The target is a peroxiredoxin from Halobacteria.

Target sequence: MTDGARVTLANVGPGPDTLTLAELADPVEPTDPTTTEEPDPAYEAVVVLLHRDHHCGQCRRQVRAVADRYDEFRERGCQVVSIVPEPRERVTEWQERYDLPFPICADPDAVAGEAFDQPIRLGALGEHFDLVGRMPAALVFNVRSDDATELDAPDQDSSEAKLTLTASHRGRTTMDRPDIDDLLATVDRQA

Starting binder: MTEEQEIRRARYLVERNFPSYSPKVRDLVVADYLAEGVKTDKEFFLFKHDVLEFLAVAEERERNQ

In silico complex, binder last:
């Protein structure tokens, strides 16, 4: 597990106003306070999309494609979270335009990108202008318990459930991204 | 295509698509074009857009310093 799951970000999409990735592993509290049933995990998997800084047309196309097929992720117990290394005001414009059904978070200081080793472009332009550009990344996490068999983990009375990074695609260029079928297949393989 | 032919094509495309920038900046764009491994016209269109956005950000940062 990477320490990056502990980052806390402003969310301008559905969900809590402040999102900590690690909390996506938390079980859902029962709506009936009199029940003694153990809570179920909210998600079995989480896909995190680390987007490029600046105006990124490919990033915008990617989030729209995920949005169009979001039900397929949810059928697999998979949440999607997009993280954009831009100020909150800019990320709000994404949400206003696209009405995404999953969290989209602002990370203007690129804390998540640094924590997850998001690739950066150091090319000739970046070196000359002392300005790095981030490359796309997609990370797939599964919800797992530390000291229990995975078959038993969702049913245990344990506070140790956490996100475990099980697959990643770190783009080498701005065009190097998994498509939706690739992401879904990866989620299926790790289930 | 030989390395020399690839460099000539890169310079041709960059000169025609970034005419308002200095020769020094265009040389940097050529270097990044070659490193990106652009193969198709569609890929070049996306590369061009990405570089223009990068240059706009660089200009904005200089104004804010």
């Amino acid at each position: 597990m990477t320490d990056g799951a502990r980052v806390t970000l402003a969310n301008v999409g559905p969900g809590p106003d402040t999102l900590t990735l690690a909390e996506l592993a938390d079980p859902v509290e029962p709506t009936d306070p009199t029940t003694t049933e153990e809570p179920d995990p909210a998600y079995e998997a989480v896909v995190v999309l680390l987007h490029r800084d600046h105006h990124c047309g490919q990033c915008r196309r990617q989030v729209r494609a995920v949005a169009d097929r979001y039900d397929e992720f949810r059928e697999r117990g998979c949440q999607v979270v997009s993280i954009v290394p831009e100020p909150r005001e800019r990320v709000t414009e994404w949400q206003e335009r696209y009405d995404l059904p999953f969290p989209i978070c602002a990370d203007p200081d690129a804390v998540a990108g640094e924590a997850f080793d998001q690739p950066i472009r150091l090319g000739a332009l970046g070196e000359h202008f002392d300005l790095v550009g981030r490359m796309p990344a997609a990370l797939v996490f599964n919800v797992r318990s530390d000291d229990a068999t995975e078959l038993d983990a969702p049913d245990q009375d344990s506070s140790e459930a956490k996100l475990t990074l099980t697959a990643s695609h770190r783009g080498r260029t701005t065009m190097d991204r998994p498509d939706i079928d690739d992401l879904l297949a990866t989620v299926d393989r790790q289930a | 295509m030989t390395e020399e032919q690839e460099i000539r094509r890169a310079r041709y495309l960059v000169e025609r698509n970034f005419p308002s920038y200095s020769p020094k900046v265009r040389d940097l764009v050529v270097a990044d074009y070659l490193a990106e491994g652009v193969k198709t016209d569609k890929e070049f269109f996306l590369f061009k857009h990405d570089v223009l956005e990068f240059l706009a950000v660089a200009e904005e940062r200089e104004r804010n310093q």

Every structure and every effect on binding here is computed from a predicted complex, and none is measured.

Does the L46A+E53K+F54A variant gain or lose affinity for the target? It is predicted to lose affinity. In the starting binder, Leu46 lies against the target's Gln58 and Met175, Glu53 against His55, and Phe54 against Leu125, Gly126, Phe129 and Leu131. The variant cannot be placed reliably. Removing hydrophobic bulk is a plausible cause, though the charge reversal may contribute. The starting design remains the current lead.

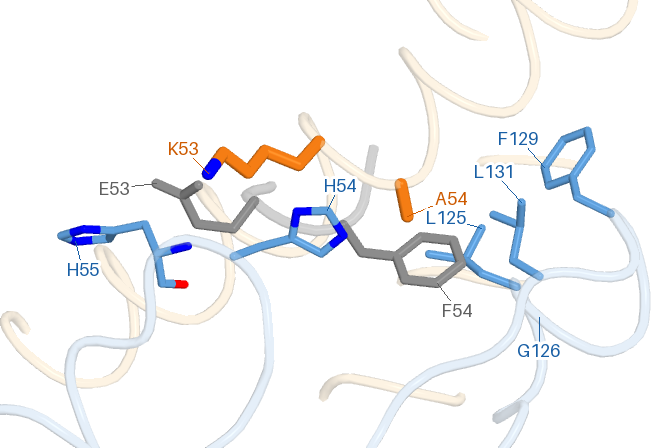
F54A and E53K near the target's His55, Leu125, Phe129 and Leu131, with old side chains gray, new ones orange and target residues blue. In every panel, a dashed line is a polar contact in that particular model; a bond that most other predictions lack is treated as absent in the text.

Is E36Y+D50Q+E62V favourable or unfavourable for binding? Neither; it looks neutral in the prediction and is not kept. The binder shifts, and its residue 36 trades hydrogen bonds with the target's Thr174 for packing on Arg121. Gln50 gives up salt bridges to the target's Arg52 and Arg121 to lie against Met135 and Thr174, while Val62 makes no lasting contact. Gains and losses may cancel.

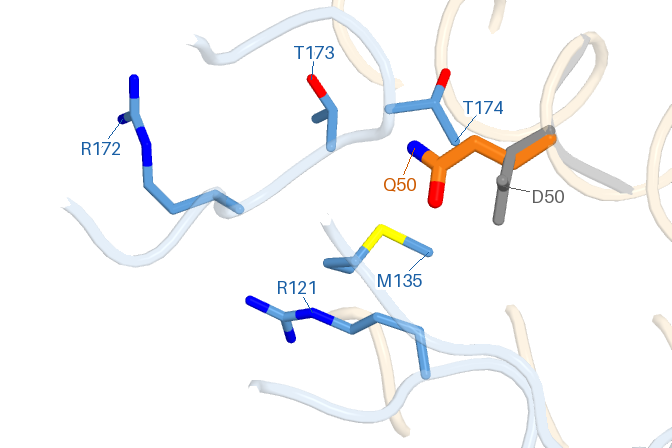
D50Q near the target's Arg121, Met135 and Thr174, with the old binder laid onto the new pose.

How would binding shift if the binder took on E36Q+L46D+N64R? It is predicted to strengthen greatly, and this becomes the current lead. Gln36 moves from the target's Thr174 to Arg121, Asp46 lies against Thr173 and Met175, and Arg64 sits near the like-charged Arg90. The binder shifts, bringing its Asp32 and Phe47 onto the target's Leu122. The previous variant gained those same Leu122 contacts without benefit, so they hardly explain the result, and no single mutation can take the credit.

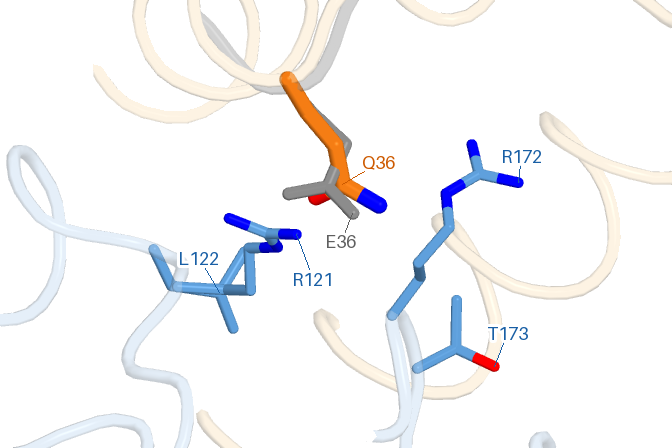
E36Q near the target's Arg121, Leu122 and Arg172, with the old binder laid onto the new pose.

Would L28R+L55M+R61Y bind more weakly than the current lead, or more strongly? Probably neither; the predictions are roughly equal, so the lead stays. Arg28 keeps leucine's packing on the target's Ala124, Leu125 and His128, adding a hydrogen bond to Ala124's backbone and a salt bridge to Glu127. Met55 still touches the target's Phe129. Tyr61, however, loses arginine's bond to the target's Asp130 backbone, perhaps offsetting the additions.

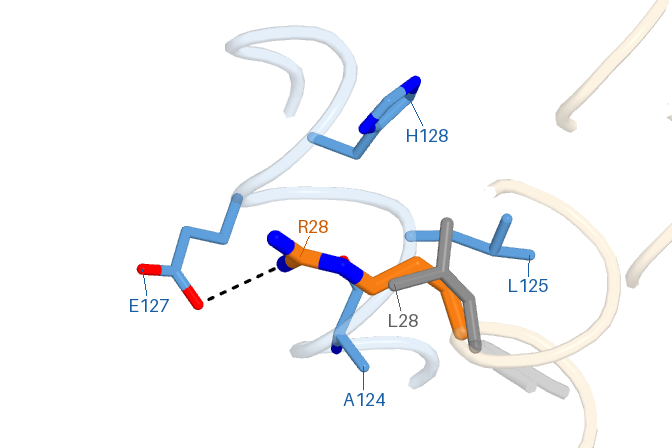
L28R beside the target's Ala124, Leu125, Glu127 and His128.

Is binding impaired by D50T? Not at all; it is predicted to be greatly enhanced, and Thr50 joins the current lead. Like aspartate, threonine packs on the target's Met135 and Thr174 and bonds to the Thr174 backbone. It gives up Thr173 and another bond to Thr174, but its own backbone now bonds to Arg52, and the binder's Gln36 bonds to the target's Arg172. A small, uncharged side chain with both a hydroxyl and a methyl seems to suit this partly nonpolar site.

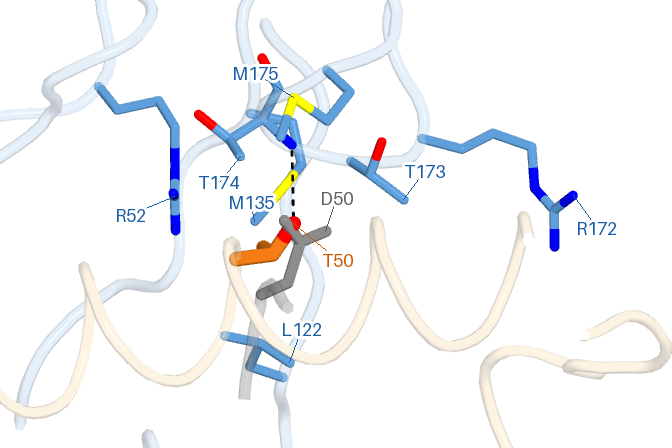
D50T among the target's Arg52, Met135, Arg172 and Thr174.

Is complex formation favoured or disfavoured by F54N? Disfavoured, by prediction, so Phe54 stays. In the current lead, its ring spans the target's Leu122, Leu125, Gly126, Phe129, Leu131 and Gly133. Asparagine retains only Leu131, and its new hydrogen bond to Arg52 apparently cannot repay the lost hydrophobic cover.

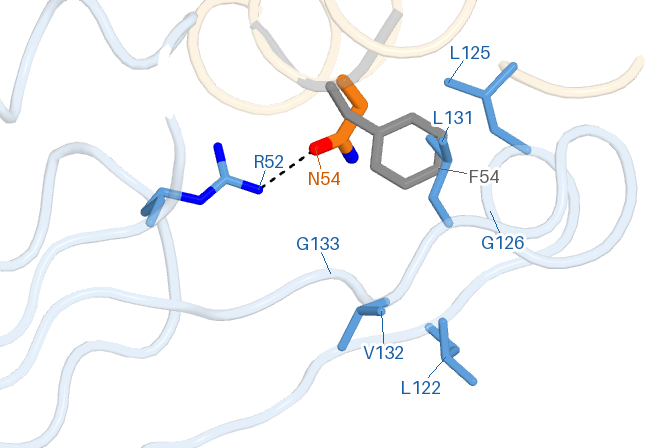
F54N among the target's Arg52, Leu122, Leu125 and Leu131.

Does E53K alone gain or lose affinity? It loses a great deal of predicted affinity and is dropped. The binder's Glu53 forms a salt bridge with the target's Arg52, touches Cys56, and hydrogen-bonds to Thr174 and the Gly57 backbone. Lysine holds no lasting contact, as one might expect of a positive charge at a site offering an arginine and hydrogen-bond donors.

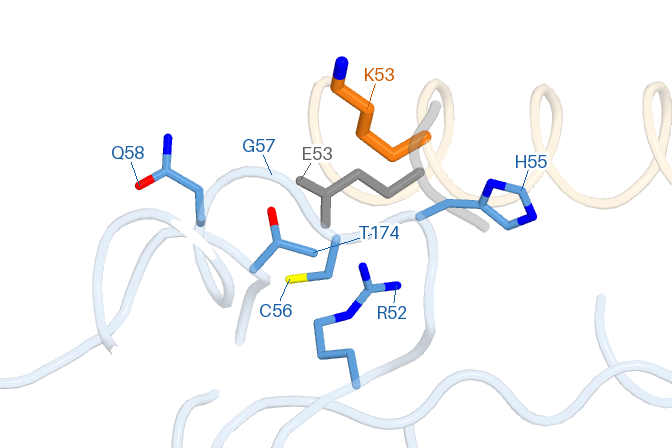
E53K near the target's Arg52, Cys56, Gly57 and Thr174.

Is the uncharged E53M favourable or unfavourable? Strongly unfavourable in the model, so Glu53 stays. Methionine only grazes the target's Arg52 and replaces none of glutamate's polar bonds. As with lysine, the binder's Thr50 also loses its bond to Arg52. Avoiding repulsion is evidently not enough; the carboxylate itself seems to matter.

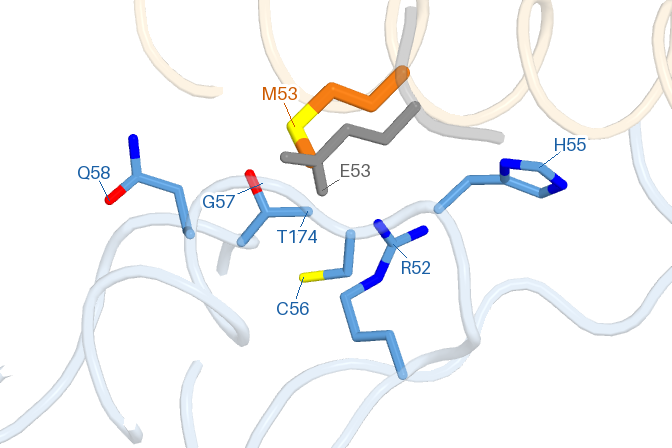
E53M near the target's Arg52, Cys56, Gly57 and Thr174.

How would binding shift with V51L? It would likely weaken, and the mutation is not kept. The binder's Val51 touches the target's Leu122 and Leu125, whereas leucine reaches only Leu122. The binder's Phe54 also loses the target's Gly126 and Phe129, suggesting that the larger neighbour disturbs its seating.

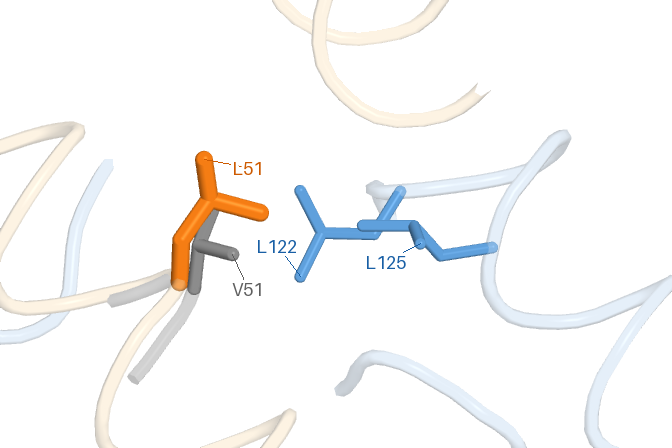
V51L beside the target's Leu122 and Leu125.

Would V29N+F54I+R61E bind more weakly or more strongly? Much more weakly, the prediction says, and the lead is unchanged. The variant makes the binder's contact with the target's Leu125 polar at position 29, removes the ring at 54, and reverses the charge of Arg61, which bonded to the target's Asp130 backbone. No dependable pose emerges, and the blame cannot be apportioned.

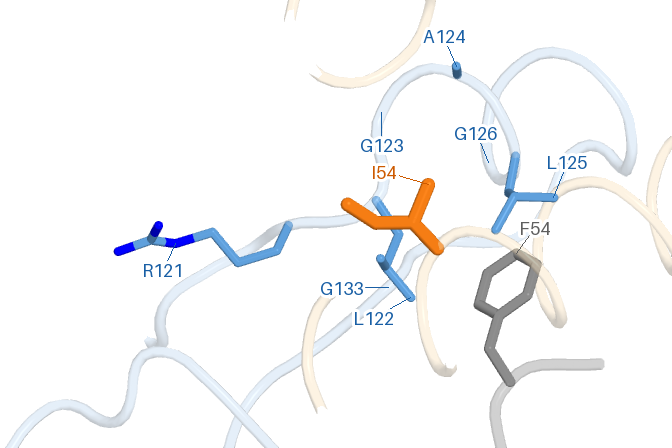
F54I near the target's Leu122, Leu125 and Gly126, with the variant laid onto the earlier design's pose.

Is binding impaired by D46S+F54L+R61L? Yes, severely in the model, so none is kept. Ser46 retains its packing and adds a hydrogen bond to the target's Thr173. But Leu54 misses the target's Gly126, Phe129 and Gly133, and Leu61 loses the Asp130 bond and merely brushes Leu131. The binder's Glu53 also lets go of the target's Cys56 and Gly57. Leucine may be too small to replace the ring, though it is not tested alone.

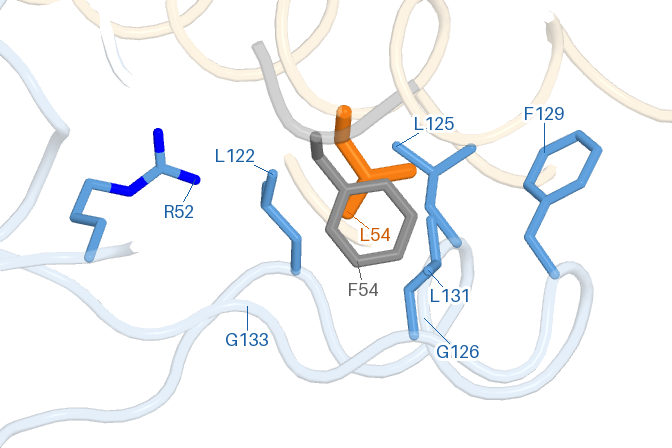
F54L among the target's Leu122, Leu125, Gly126, Phe129 and Leu131.

Is complex formation favoured or disfavoured by T50S? It is predicted to be disfavoured, and Thr50 stays. Serine keeps the hydrogen bond to the target's Thr174 backbone but loses the packing on Met135 and Thr174 and the bond to Arg52. Since the two residues differ only by a methyl, that group probably helps fill the site.

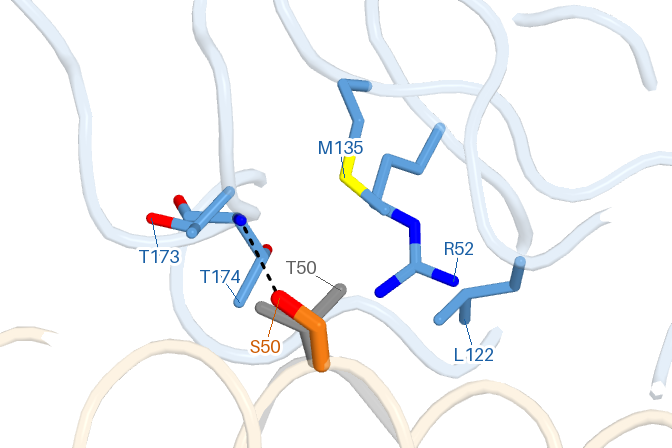
T50S near the target's Arg52, Met135 and Thr174.

Does D32N gain or lose affinity? Predicted affinity falls sharply, so Asp32 stays. This binder residue hydrogen-bonds to the backbone of the target's Gly123, Ala124 and Leu125, at the start of a helix, where free NH groups welcome a negative charge. Asparagine is similar in shape but neutral, and the model finds no convincing placement for the variant, which points to the charge as an anchor.

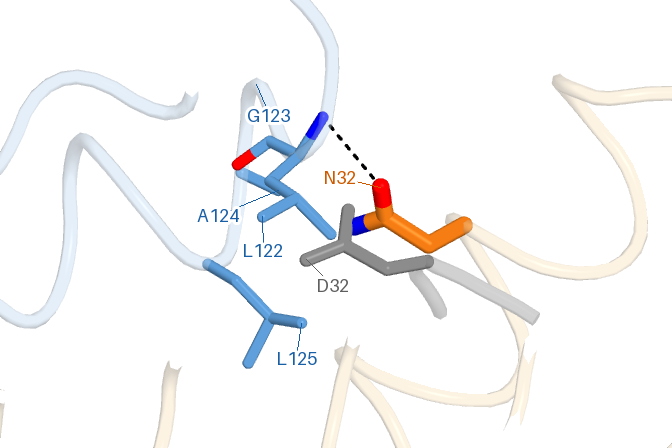
D32N beside the target's Gly123, Ala124 and Leu125.

Is V57I favourable or unfavourable? Unfavourable as computed, and it is set aside. At this binder position, both valine and isoleucine touch the target's Asp53, His55 and Leu131, so the contacts do not explain the loss.

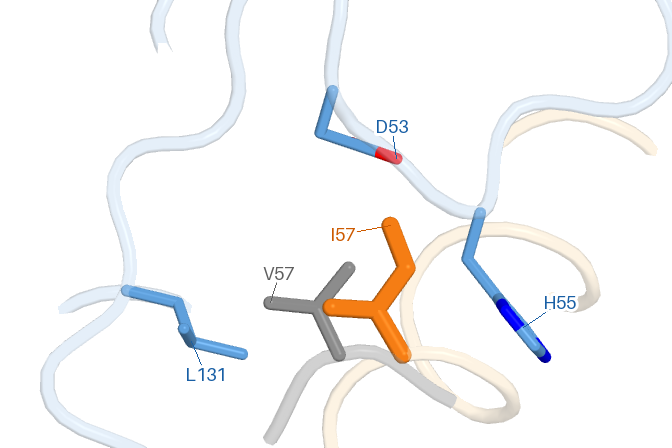
V57I among the target's Asp53, His55 and Leu131.

How would binding shift with F45Y+T50D+V57I? It would likely weaken greatly, so the lead stands. Tyr45 touches the target's Met175 as phenylalanine did, Asp50 loses the bond to Arg52, and Ile57 loses Asp53. The binder's Glu53 also releases the target's Cys56 and Gly57. Asp50 and Ile57 have each fared worse than the lead's residues already, so Tyr45 need not be at fault.

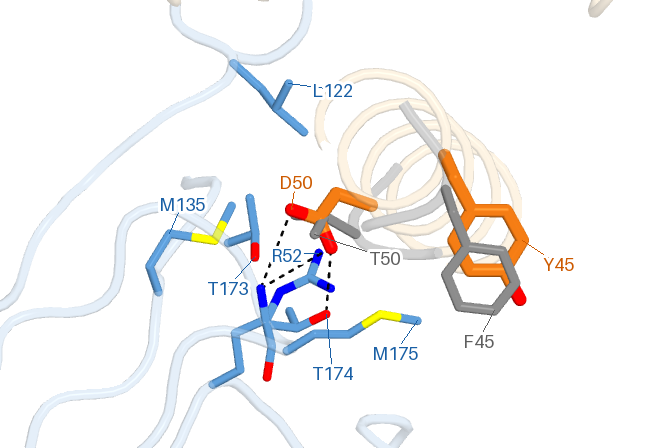
T50D and F45Y near the target's Arg52, Met135, Thr174 and Met175.

Would R64K bind more weakly or more strongly? Probably neither; the two are modelled as about equal, and Arg64 stays. Either binder residue puts a positive charge near the target's Arg90, so the swap changes little.

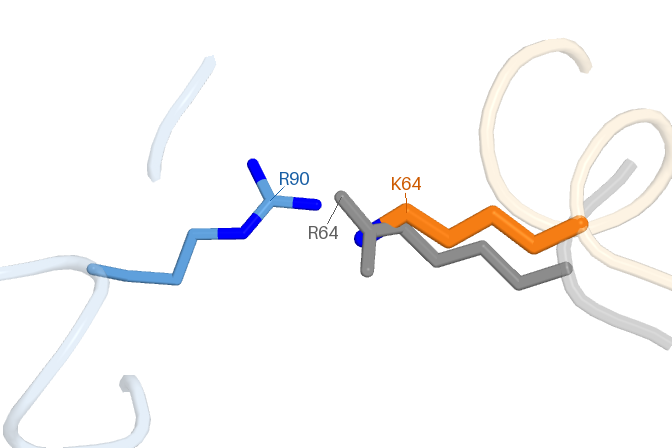
R64K near the target's Arg90.

Is binding impaired by K24T+L28M+V51I? Yes, heavily by prediction, and the variant is dropped. Thr24 scarcely reaches the target's His128, on which lysine rested. Met28 still covers the target's Ala124, Leu125 and His128, and Ile51 still meets Leu122 and Leu125. Such modest contact changes do not account for so large a loss.

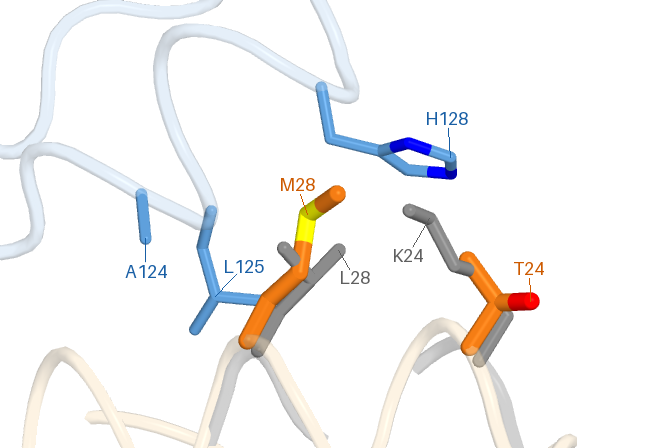
L28M and K24T beside the target's Ala124, Leu125 and His128.

The best design overall carries E36Q+L46D+D50T+N64R and is predicted to bind far better than the start.

Final binder: MTEEQEIRRARYLVERNFPSYSPKVRDLVVADYLAQGVKTDKEFFDFKHTVLEFLAVAEERERRQ

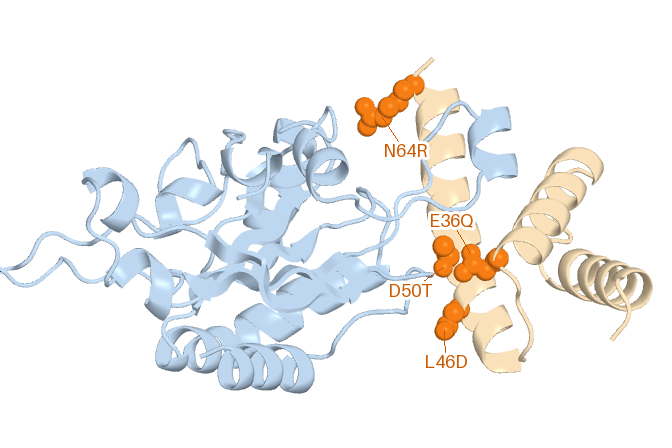
The final complex, with the target pale blue, the binder pale orange and side chains that differ from the start as orange spheres.

What does this target want from a binder? The predictions favor carboxylates at binder positions 32 and 53: aspartate against the target's Gly123 to Leu125 backbone, and glutamate against its Arg52, Gly57 and Thr174. They favor phenylalanine at 54, covering the hydrophobic patch of the target's Leu122, Leu125, Phe129 and Leu131, with compact valines at 51 and 57. Position 50 does best with threonine, which both packs and hydrogen-bonds at the target's Thr174. Binder residues Gln36, Asp46 and Arg64 are supported only as a set, and lysine serves about as well at 64.

The predictions argue against neutralising either of the acids at 32 and 53, reversing the charge at 53, shrinking the ring at 54, enlarging the valines, or putting serine or aspartate at 50.